Editing a nanobody against a bacterial phosphohydrolase

A glutamine on one of the target's helices stood out at this site, a polar side chain in a stretch that also presented two tryptophans and a leucine. The target was a bacterial phosphohydrolase, possibly a single domain of it, and the binder was a nanobody of 113 residues. All structures were computed, and so was every judgement of whether an edit strengthened, weakened or preserved binding.

Target sequence: MKTPIKNNQQLPWYALWCIQAHGNQKYGRKPYSVHLAAVAKLAVRFGFTDELIIMVCWLHDVLEDCPNESVATLLAAGFPPEAVAAAYALKDEDGATRDEKKAKTLPKIAANRVAVIVKLCDRLANVIMSRRNNQKKYNQYQHEQVAFKAALYHANDLELQPMWQRLEQLLAA

Starting nanobody: QVQLQESGGGLVQPGGSLRLSCAASGTSSRLLFMGWYRQAPGKERELVASIASNGNTKYAESVEGRFTISRDNVKNTLYLQMNSLKPEDTAMYYCRDIRSGSWGQGTQVTVSS

The predicted pose of the binder on its target:
């Protein structure tokens, strides 16, 4: 007898693992997994289908938001070192303000192309959501855009241009 | 390649207890990310409980507080302790190695007066 498995059981192991790690965390009023899935879908939409990239889309906030997780626990869970390195690059550095944290974090991201791709997908997902549902957060992303682009944009990385163009369009309103 | 064999199912009265076991064999000696799933007649297979290598667990809301997932890495065995069983817990229960996607063949749990 072949009854279909529910949508969550069809997800790859690393997505299920990340959903479990984030637990009851919310993104607005929805489970955090909605945000994680949106980031992964954006990566695919823009042509980034490599499993490493999709894995890091799911992992990208684990080291930030999951206090029981570390580089060591991610490696022990069976994540490849490249995925863990990209997740670490994406983790905010300490700072007194959001701007100070980002100024320290963006150089780490810039040094890791997988982290750049995932960060762009994450920023796009957040801008799309906040434009509709959170004007204060949307204004914050508009405020941040000059520094964000200065840190991460490379004119000769043509594969990323469509994401940058979309982000600029969304922030121009 | 991992092979999984469930045992411990059976018929039990409401309020009763059962302990399911899942013996793992094959190439993996570490049960890095394992789960128990169940499928009631006419329903989709659903996650009941999962356990990651660091001991972190997750439970379906319907079983939280009543079921406990655990593992013994020396014996390569996954367990599900099921307490305060209800008729709606009646299902085929499957062990899964979530990392590899491998399933066991299942063990039937029936809760009926």
């Amino acid at each position: 007898m072949k009854t279909p498995i529910k949508n969550n059981q069809q997800l790859p192991w690393y997505a299920l693992w990340c959903i479990q790690a984030h637990g009851n965390q919310k993104y607005g009023r929805k489970p955090y997994s909605v945000h994680l899935a949106a980031v992964a879908k954006l990566a695919v939409r823009f042509g980034f289908t490599d499993e490493l990239i999709i894995m890091v889309c799911w992992l990208h906030d684990v080291l930030e938001d999951c206090p029981n997780e570390s580089v060591a626990t991610l490696l022990a869970a069976g994540f490849p070192p490249e995925a863990v390195a990209a997740a670490y690059a994406l983790k905010d550095e300490d700072g007194a303000t959001r701007d100070e944290k980002k100024a320290k974090t963006l150089p780490k991201i810039a040094a890791n192309r997988v982290a750049v791709i995932v960060k762009l997908c994450d920023r796009l997902a957040n801008v799309i959501m906040s434009r509709r549902n959170n004007q204060k957060k949307y204004n914050q992303y508009q405020h941040e855009q000059v520094a964000f682009k200065a840190a991460l944009y490379h004119a000769n990385d043509l594969e990323l241009q469509p994401m940058w163009q979309r982000l600029e369009q969304l922030l121009a309103a | 390649q991992v092979q999984l064999q469930e045992s411990g199912g059976g018929l039990v009265q409401p309020g009763g207890s059962l302990r399911l076991s899942c013996a793992a064999s094959g190439t993996s000696s570490r049960l890095l990310f394992m789960g128990w799933y169940r499928q009631a007649p006419g329903k989709e297979r659903e996650l009941v409980a999962s356990i990651a290598s660091n001991g972190n667990t997750k439970y379906a809301e319907s079983v939280e507080g009543r079921f406990t997932i655990s593992r013994d890495n020396v014996k390569n065995t996954l367990y599900l302790q099921m307490n305060s069983l209800k008729p709606e817990d009646t299902a085929m229960y499957y062990c899964r190695d979530i990392r590899s996607g491998s399933w066991g063949q299942g063990t039937q749990v029936t809760v009926s007066s």

Numbering ran sequentially along each chain, not by an antibody scheme. In the starting model, the glutamine, target Gln20, met the binder's Phe33 from CDR1 and Ser50, Asn56 and Lys58 from CDR2. Phe33 also lay against target Leu16 and Trp17, while Ile98 and Arg99 of CDR3 covered target Trp13. Each variant carried one edit to the binder, made on the best design so far and compared with it.

For the variant with arginine in place of Ser53, predicted affinity was far lower than at the start. This CDR2 serine had only grazed target Ala76 and Ala77, and the arginine variant could not be placed reliably. A long, charged side chain may not have fitted beside those alanines.

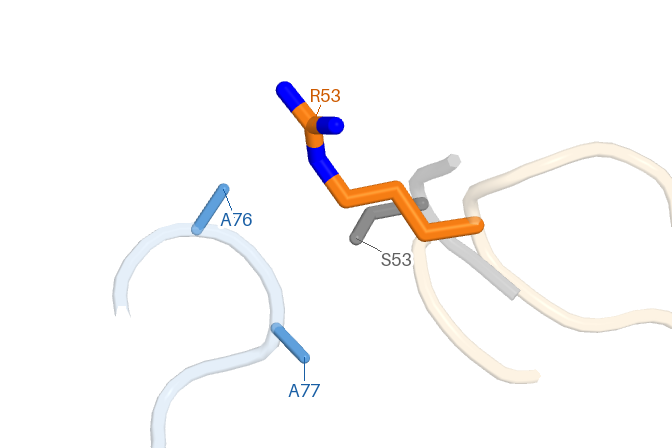
Arginine in place of Ser53 near target Ala76 and Ala77, with the old side chain gray, the new one orange and target residues blue. In every panel, a dashed line is a polar contact in that particular model; the text follows the consensus of the predictions, so the two can differ.

With proline in place of Ile98, the binder was predicted to grip the target far worse. The isoleucine had rested on target Trp13, and no dependable pose emerged without it. Proline probably gave up that hydrophobic contact and may also have bent CDR3.

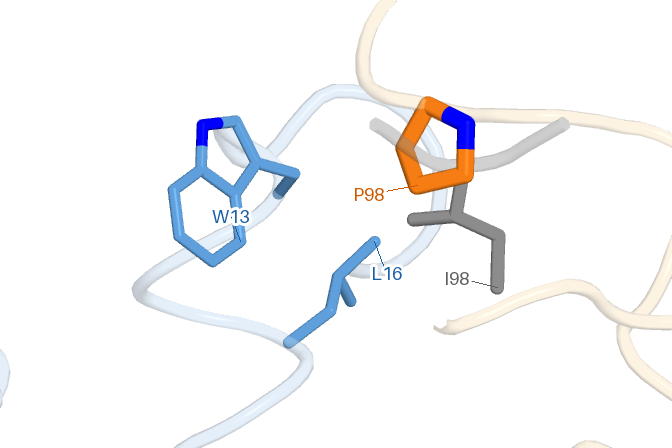
Proline in place of Ile98, overlaid on the earlier pose, with target Trp13 and Leu16.

The sequence containing aspartate in place of Lys58 was modelled to bind far more loosely. The lysine had lain against target Gln20, whereas the variant's position was uncertain. Aspartate, short and negative, presumably could not replace lysine's long hydrocarbon stem.

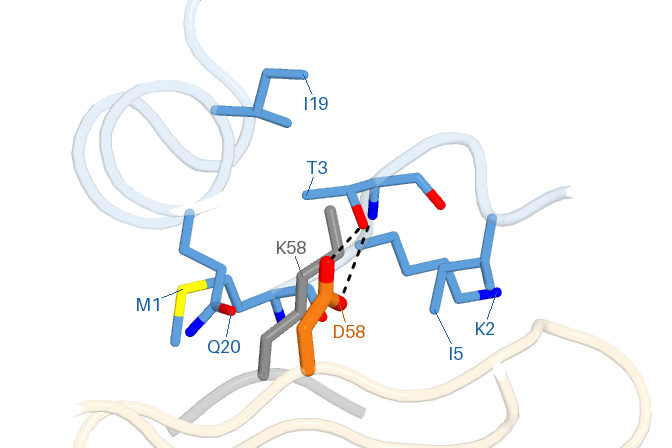
Aspartate in place of Lys58, with target residues including Ile19 and Gln20.

Methionine in place of Ser53 gave a far lower computed affinity. The light touch on target Ala76 and Ala77 gave way to an unreliable pose. Since methionine is neutral, size seemed a likelier problem here than charge.

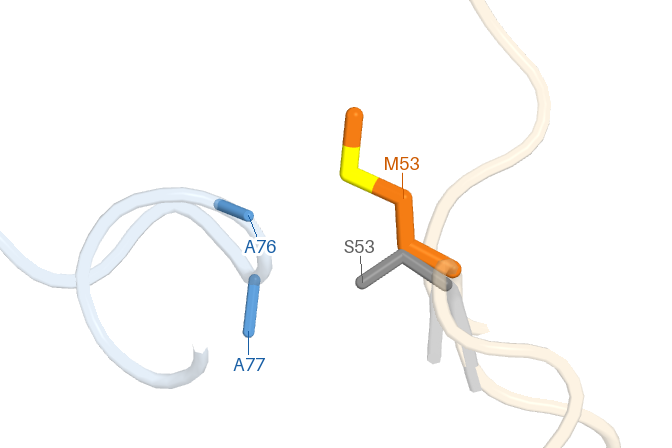
Methionine in place of Ser53, overlaid on the earlier pose, with target Ala76 and Ala77.

With methionine in place of Lys58, the binder was expected to grip better. Methionine kept the contact with target Gln20 and added one with Ile19, plausibly because it offered similar reach without a charged tip. The pose shifted, and framework Arg45 lost its backbone hydrogen bond to target Gln9. This variant became the best design so far.

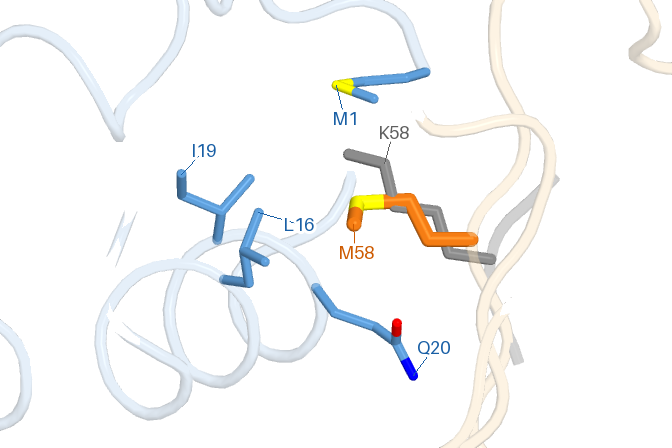
Methionine in place of Lys58, with target Met1, Leu16, Ile19 and Gln20.

The sequence containing glutamate in place of Ala52 was predicted to bind far more loosely. The CDR2 alanine had just brushed target Trp17 and Gln20, and the variant found no convincing pose. There was probably little room for a large, charged group beside the tryptophan ring.

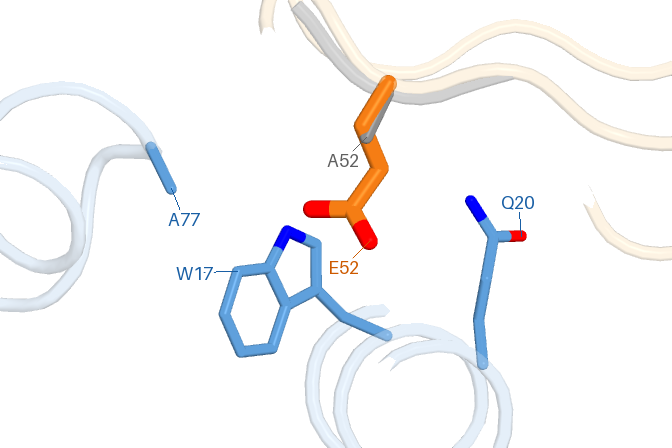
Glutamate in place of Ala52, overlaid on the earlier pose, with target Trp17, Gln20 and Ala77.

For tyrosine in place of Ser53, modelled affinity was lower than that of the best design so far. The serine had skimmed target Ala76 and Ala77, but the ring made no lasting contact. Extra bulk again appeared to have nowhere useful to go.

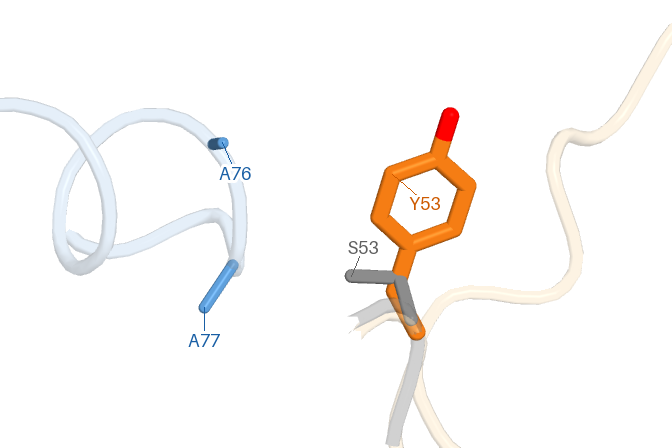
Tyrosine in place of Ser53, with target Ala76 and Ala77.

With alanine in place of Tyr59, the computed grip was worse. Neither side chain touched the target consistently at this CDR2 position, so the contacts did not explain the loss.

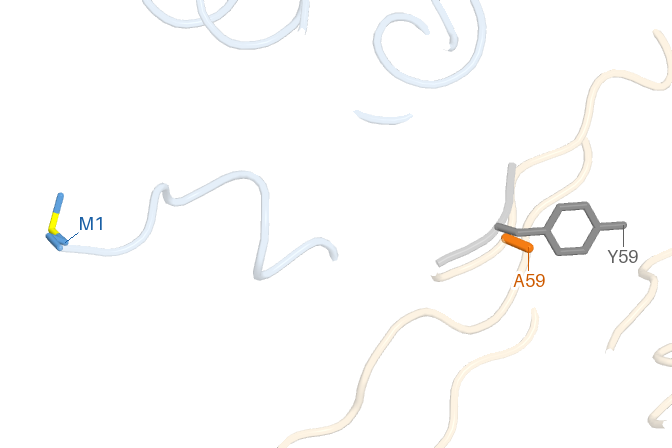
Alanine in place of Tyr59, with target Met1.

The sequence containing serine in place of Asn54 was predicted to bind more tightly. The asparagine had formed a hydrogen bond with target Glu69, while the serine made no persistent contact in this model. The contacts left the gain unexplained, though a smaller residue may have let CDR2 settle more easily. Ser54 was carried forward with Met58.

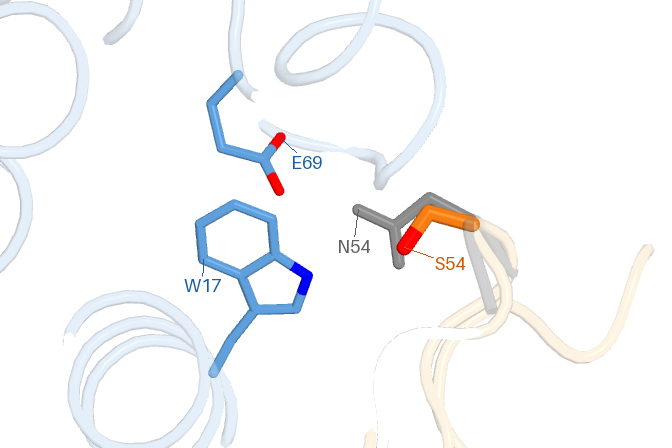
Serine in place of Asn54, with target Trp17 and Glu69.

Valine in place of Leu32 gave a higher predicted affinity. The CDR1 leucine had leaned on target Ala77, and valine reached both Ala77 and Trp17, suggesting that the shorter hydrophobic side chain allowed a closer fit. The best design so far now carried Val32, Ser54 and Met58, and in its model Ser54 touched target Thr73 and hydrogen-bonded to Glu69.

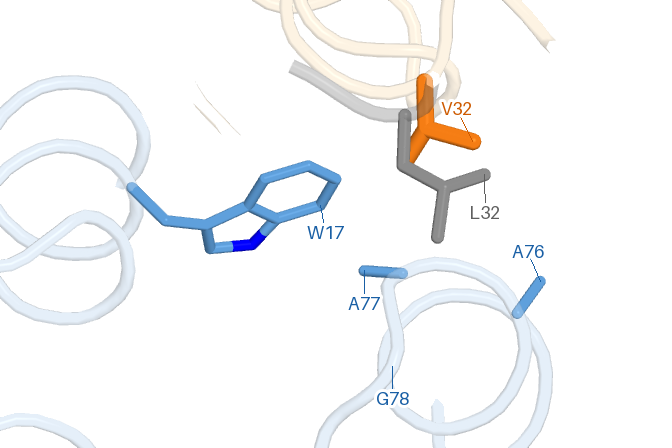
Valine in place of Leu32, with target Trp17, Ala76, Ala77 and Gly78.

With serine in place of Asn56, the binder was modelled to grip worse. Asparagine had lain against target Gln20, made a backbone hydrogen bond with it and hydrogen-bonded to Asn68 and Glu69. Serine bonded only to Gln20, and was probably too short to bridge to that loop. Phe33 also lost target Trp13, and Ser54 lost target Glu69 and Thr73.

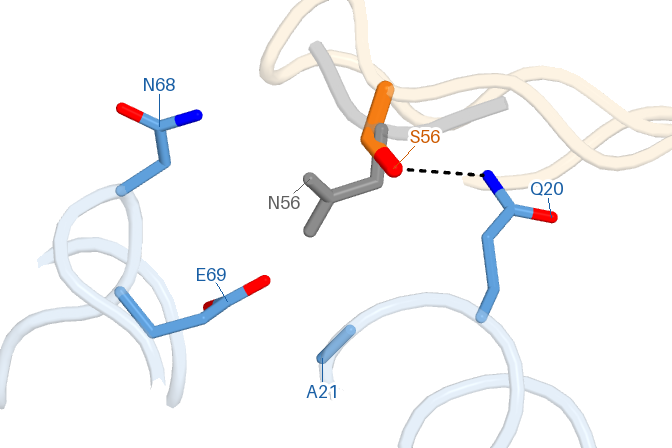
Serine in place of Asn56, with target Gln20, Ala21, Asn68 and Glu69.

The sequence containing phenylalanine in place of Asn56 was computed to bind far more loosely, and no trustworthy pose was found. The bulky ring lacked the amide that had linked to target Asn68 and Glu69, a likely cause.

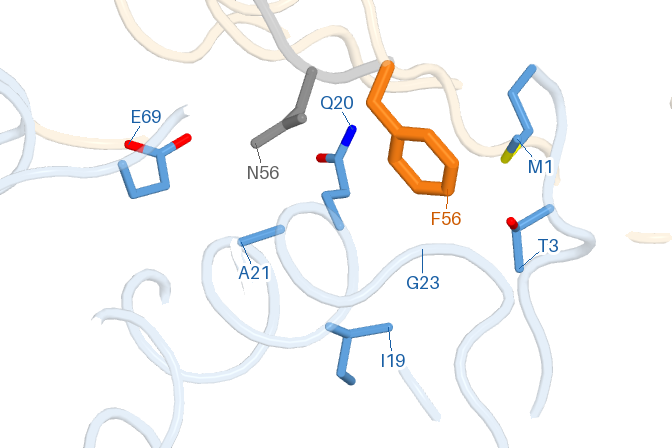
Phenylalanine in place of Asn56, with target residues including Gln20, Ala21 and Glu69.

For glutamate in place of Ser53, predicted affinity was lower. In the best design so far the serine grazed target Trp17, while glutamate grazed Ala76. Phe33 lost target Trp13, Ala52 lost target Trp17, and Ser54 lost its bond to target Glu69. As with the other replacements here, a larger side chain seemed to unsettle the fit.

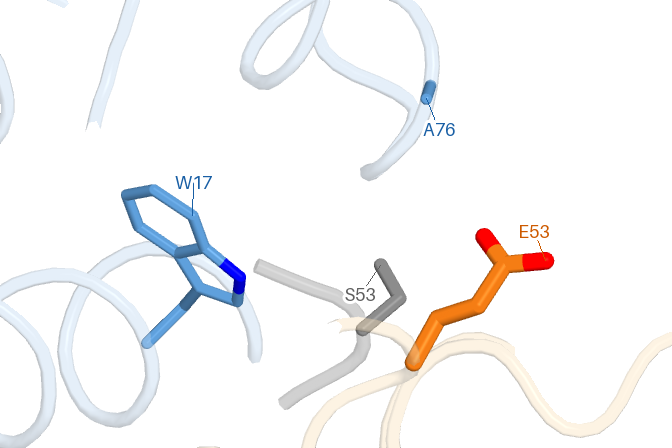
Glutamate in place of Ser53, with target Trp17 and Ala76.

With isoleucine in place of Thr57, the expected grip was about the same, and threonine was kept. Both side chains only brushed target Gln20, isoleucine also skimming Met1, so this CDR2 position probably contributed little.

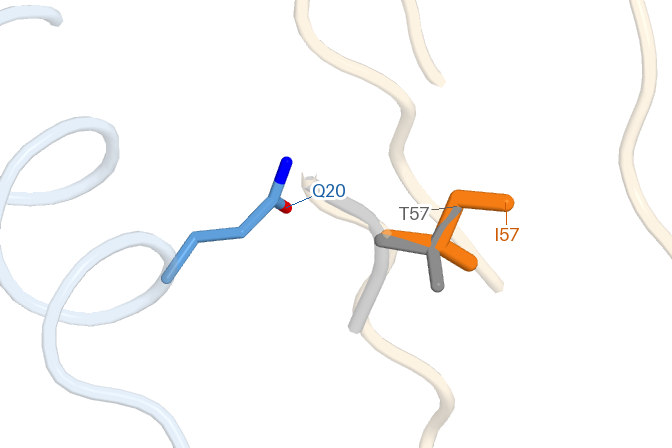
Isoleucine in place of Thr57, with target Gln20.

The sequence containing arginine in place of Ser50 was predicted to bind far more loosely. Arginine still hydrogen-bonded to target Gln20 and also touched Leu16, but the pose moved. Binder Glu46 gained a salt bridge with target Lys6, and binder Trp103 met target Ile5, while Arg99 lost its bond to the backbone of target Gly78. The long side chain may have levered the binder out of a better arrangement.

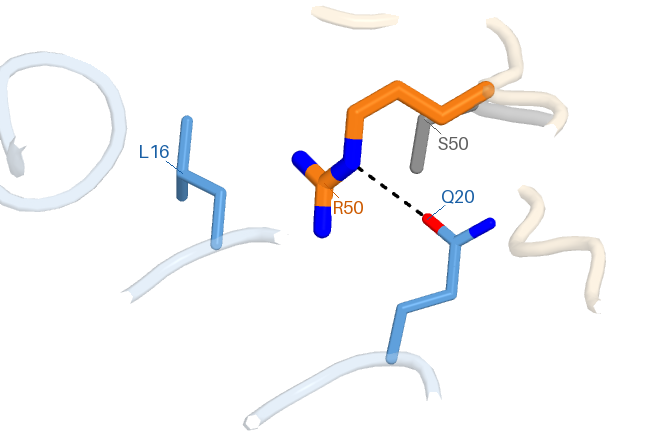
Arginine in place of Ser50, with target Leu16 and Gln20.

Tyrosine in place of Phe33 gave a far lower modelled affinity. The ring still lay against target Trp13, Leu16 and Trp17, and tyrosine added hydrogen bonds to the backbone of the last two. The contacts alone did not account for the drop, but burying a hydroxyl against a helix whose backbone is already bonded may have been costly.

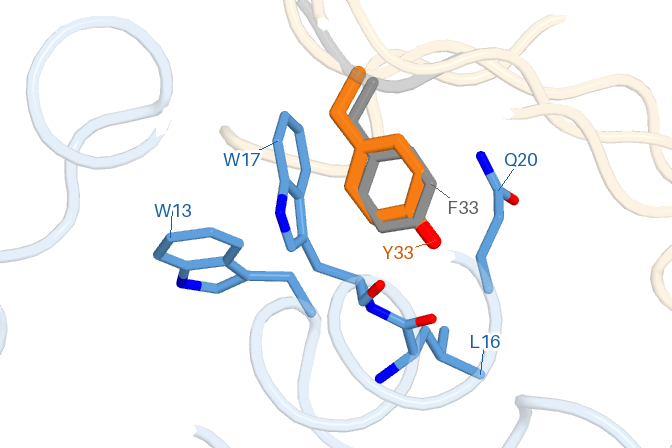
Tyrosine in place of Phe33, with target Trp13, Leu16, Trp17 and Gln20.

With arginine in place of Tyr59, the predicted grip was about the same, and tyrosine stayed. Tyrosine had made no regular contact, and arginine only skimmed target Met1, Lys2 and Thr3. Given the alanine result, a large side chain here may have helped support the binder itself.

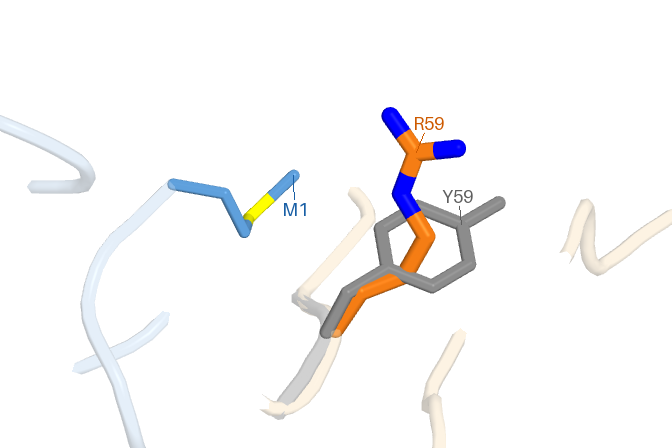
Arginine in place of Tyr59, with target Met1.

The sequence containing tyrosine in place of Asn56 was computed to bind far more loosely. Tyrosine kept the contacts with target Gln20 and added Ala21, but dropped the bonds to Asn68 and Glu69. Ala52 lost target Trp17, and Ser54 lost target Glu69 and Thr73. Together, the edits at this position suggested a need for asparagine's particular length and amide.

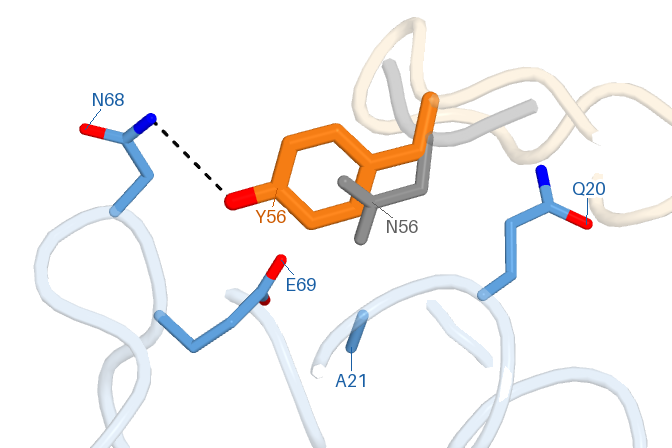
Tyrosine in place of Asn56, with target Gln20, Ala21, Asn68 and Glu69.

The best design overall had valine in place of Leu32, serine in place of Asn54 and methionine in place of Lys58. It was predicted to bind far better than the start, with a confidently modelled interface.

Final nanobody: QVQLQESGGGLVQPGGSLRLSCAASGTSSRLVFMGWYRQAPGKERELVASIASSGNTMYAESVEGRFTISRDNVKNTLYLQMNSLKPEDTAMYYCRDIRSGSWGQGTQVTVSS

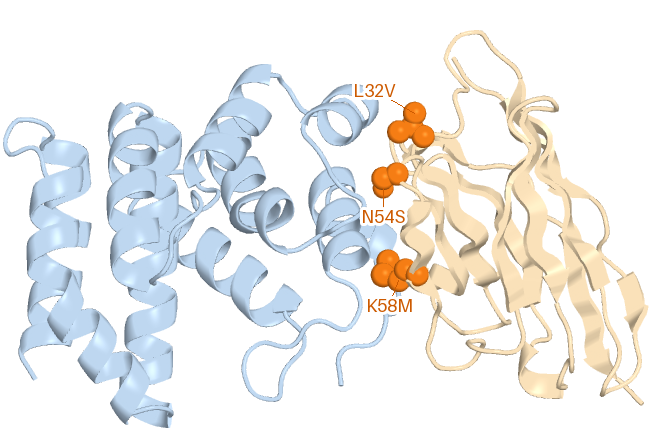
The final complex, with the target pale blue, the binder pale orange and the side chains that differ from the start as orange spheres.

The predictions favored hydrophobic cover for target Trp13, Leu16 and Trp17, supplied by the binder's Phe33, a compact Val32, a small Ala52, and Ile98. Binder Arg99 added contact with target Trp13 and hydrogen bonds to the backbone of Ala77 and Gly78. Around target Gln20, they favored a small hydrogen-bonding Ser50, a long uncharged Met58, and Asn56 bridging to the target's Asn68 and Glu69, with a small polar Ser54 beside it. Binder position 57 tolerated isoleucine, and position 59 tolerated arginine but not alanine. The predictions argued against larger side chains at binder positions 50, 52 and 53, a hydroxyl on the ring at 33, serine or aromatic rings at 56, aspartate at 58 and proline at 98.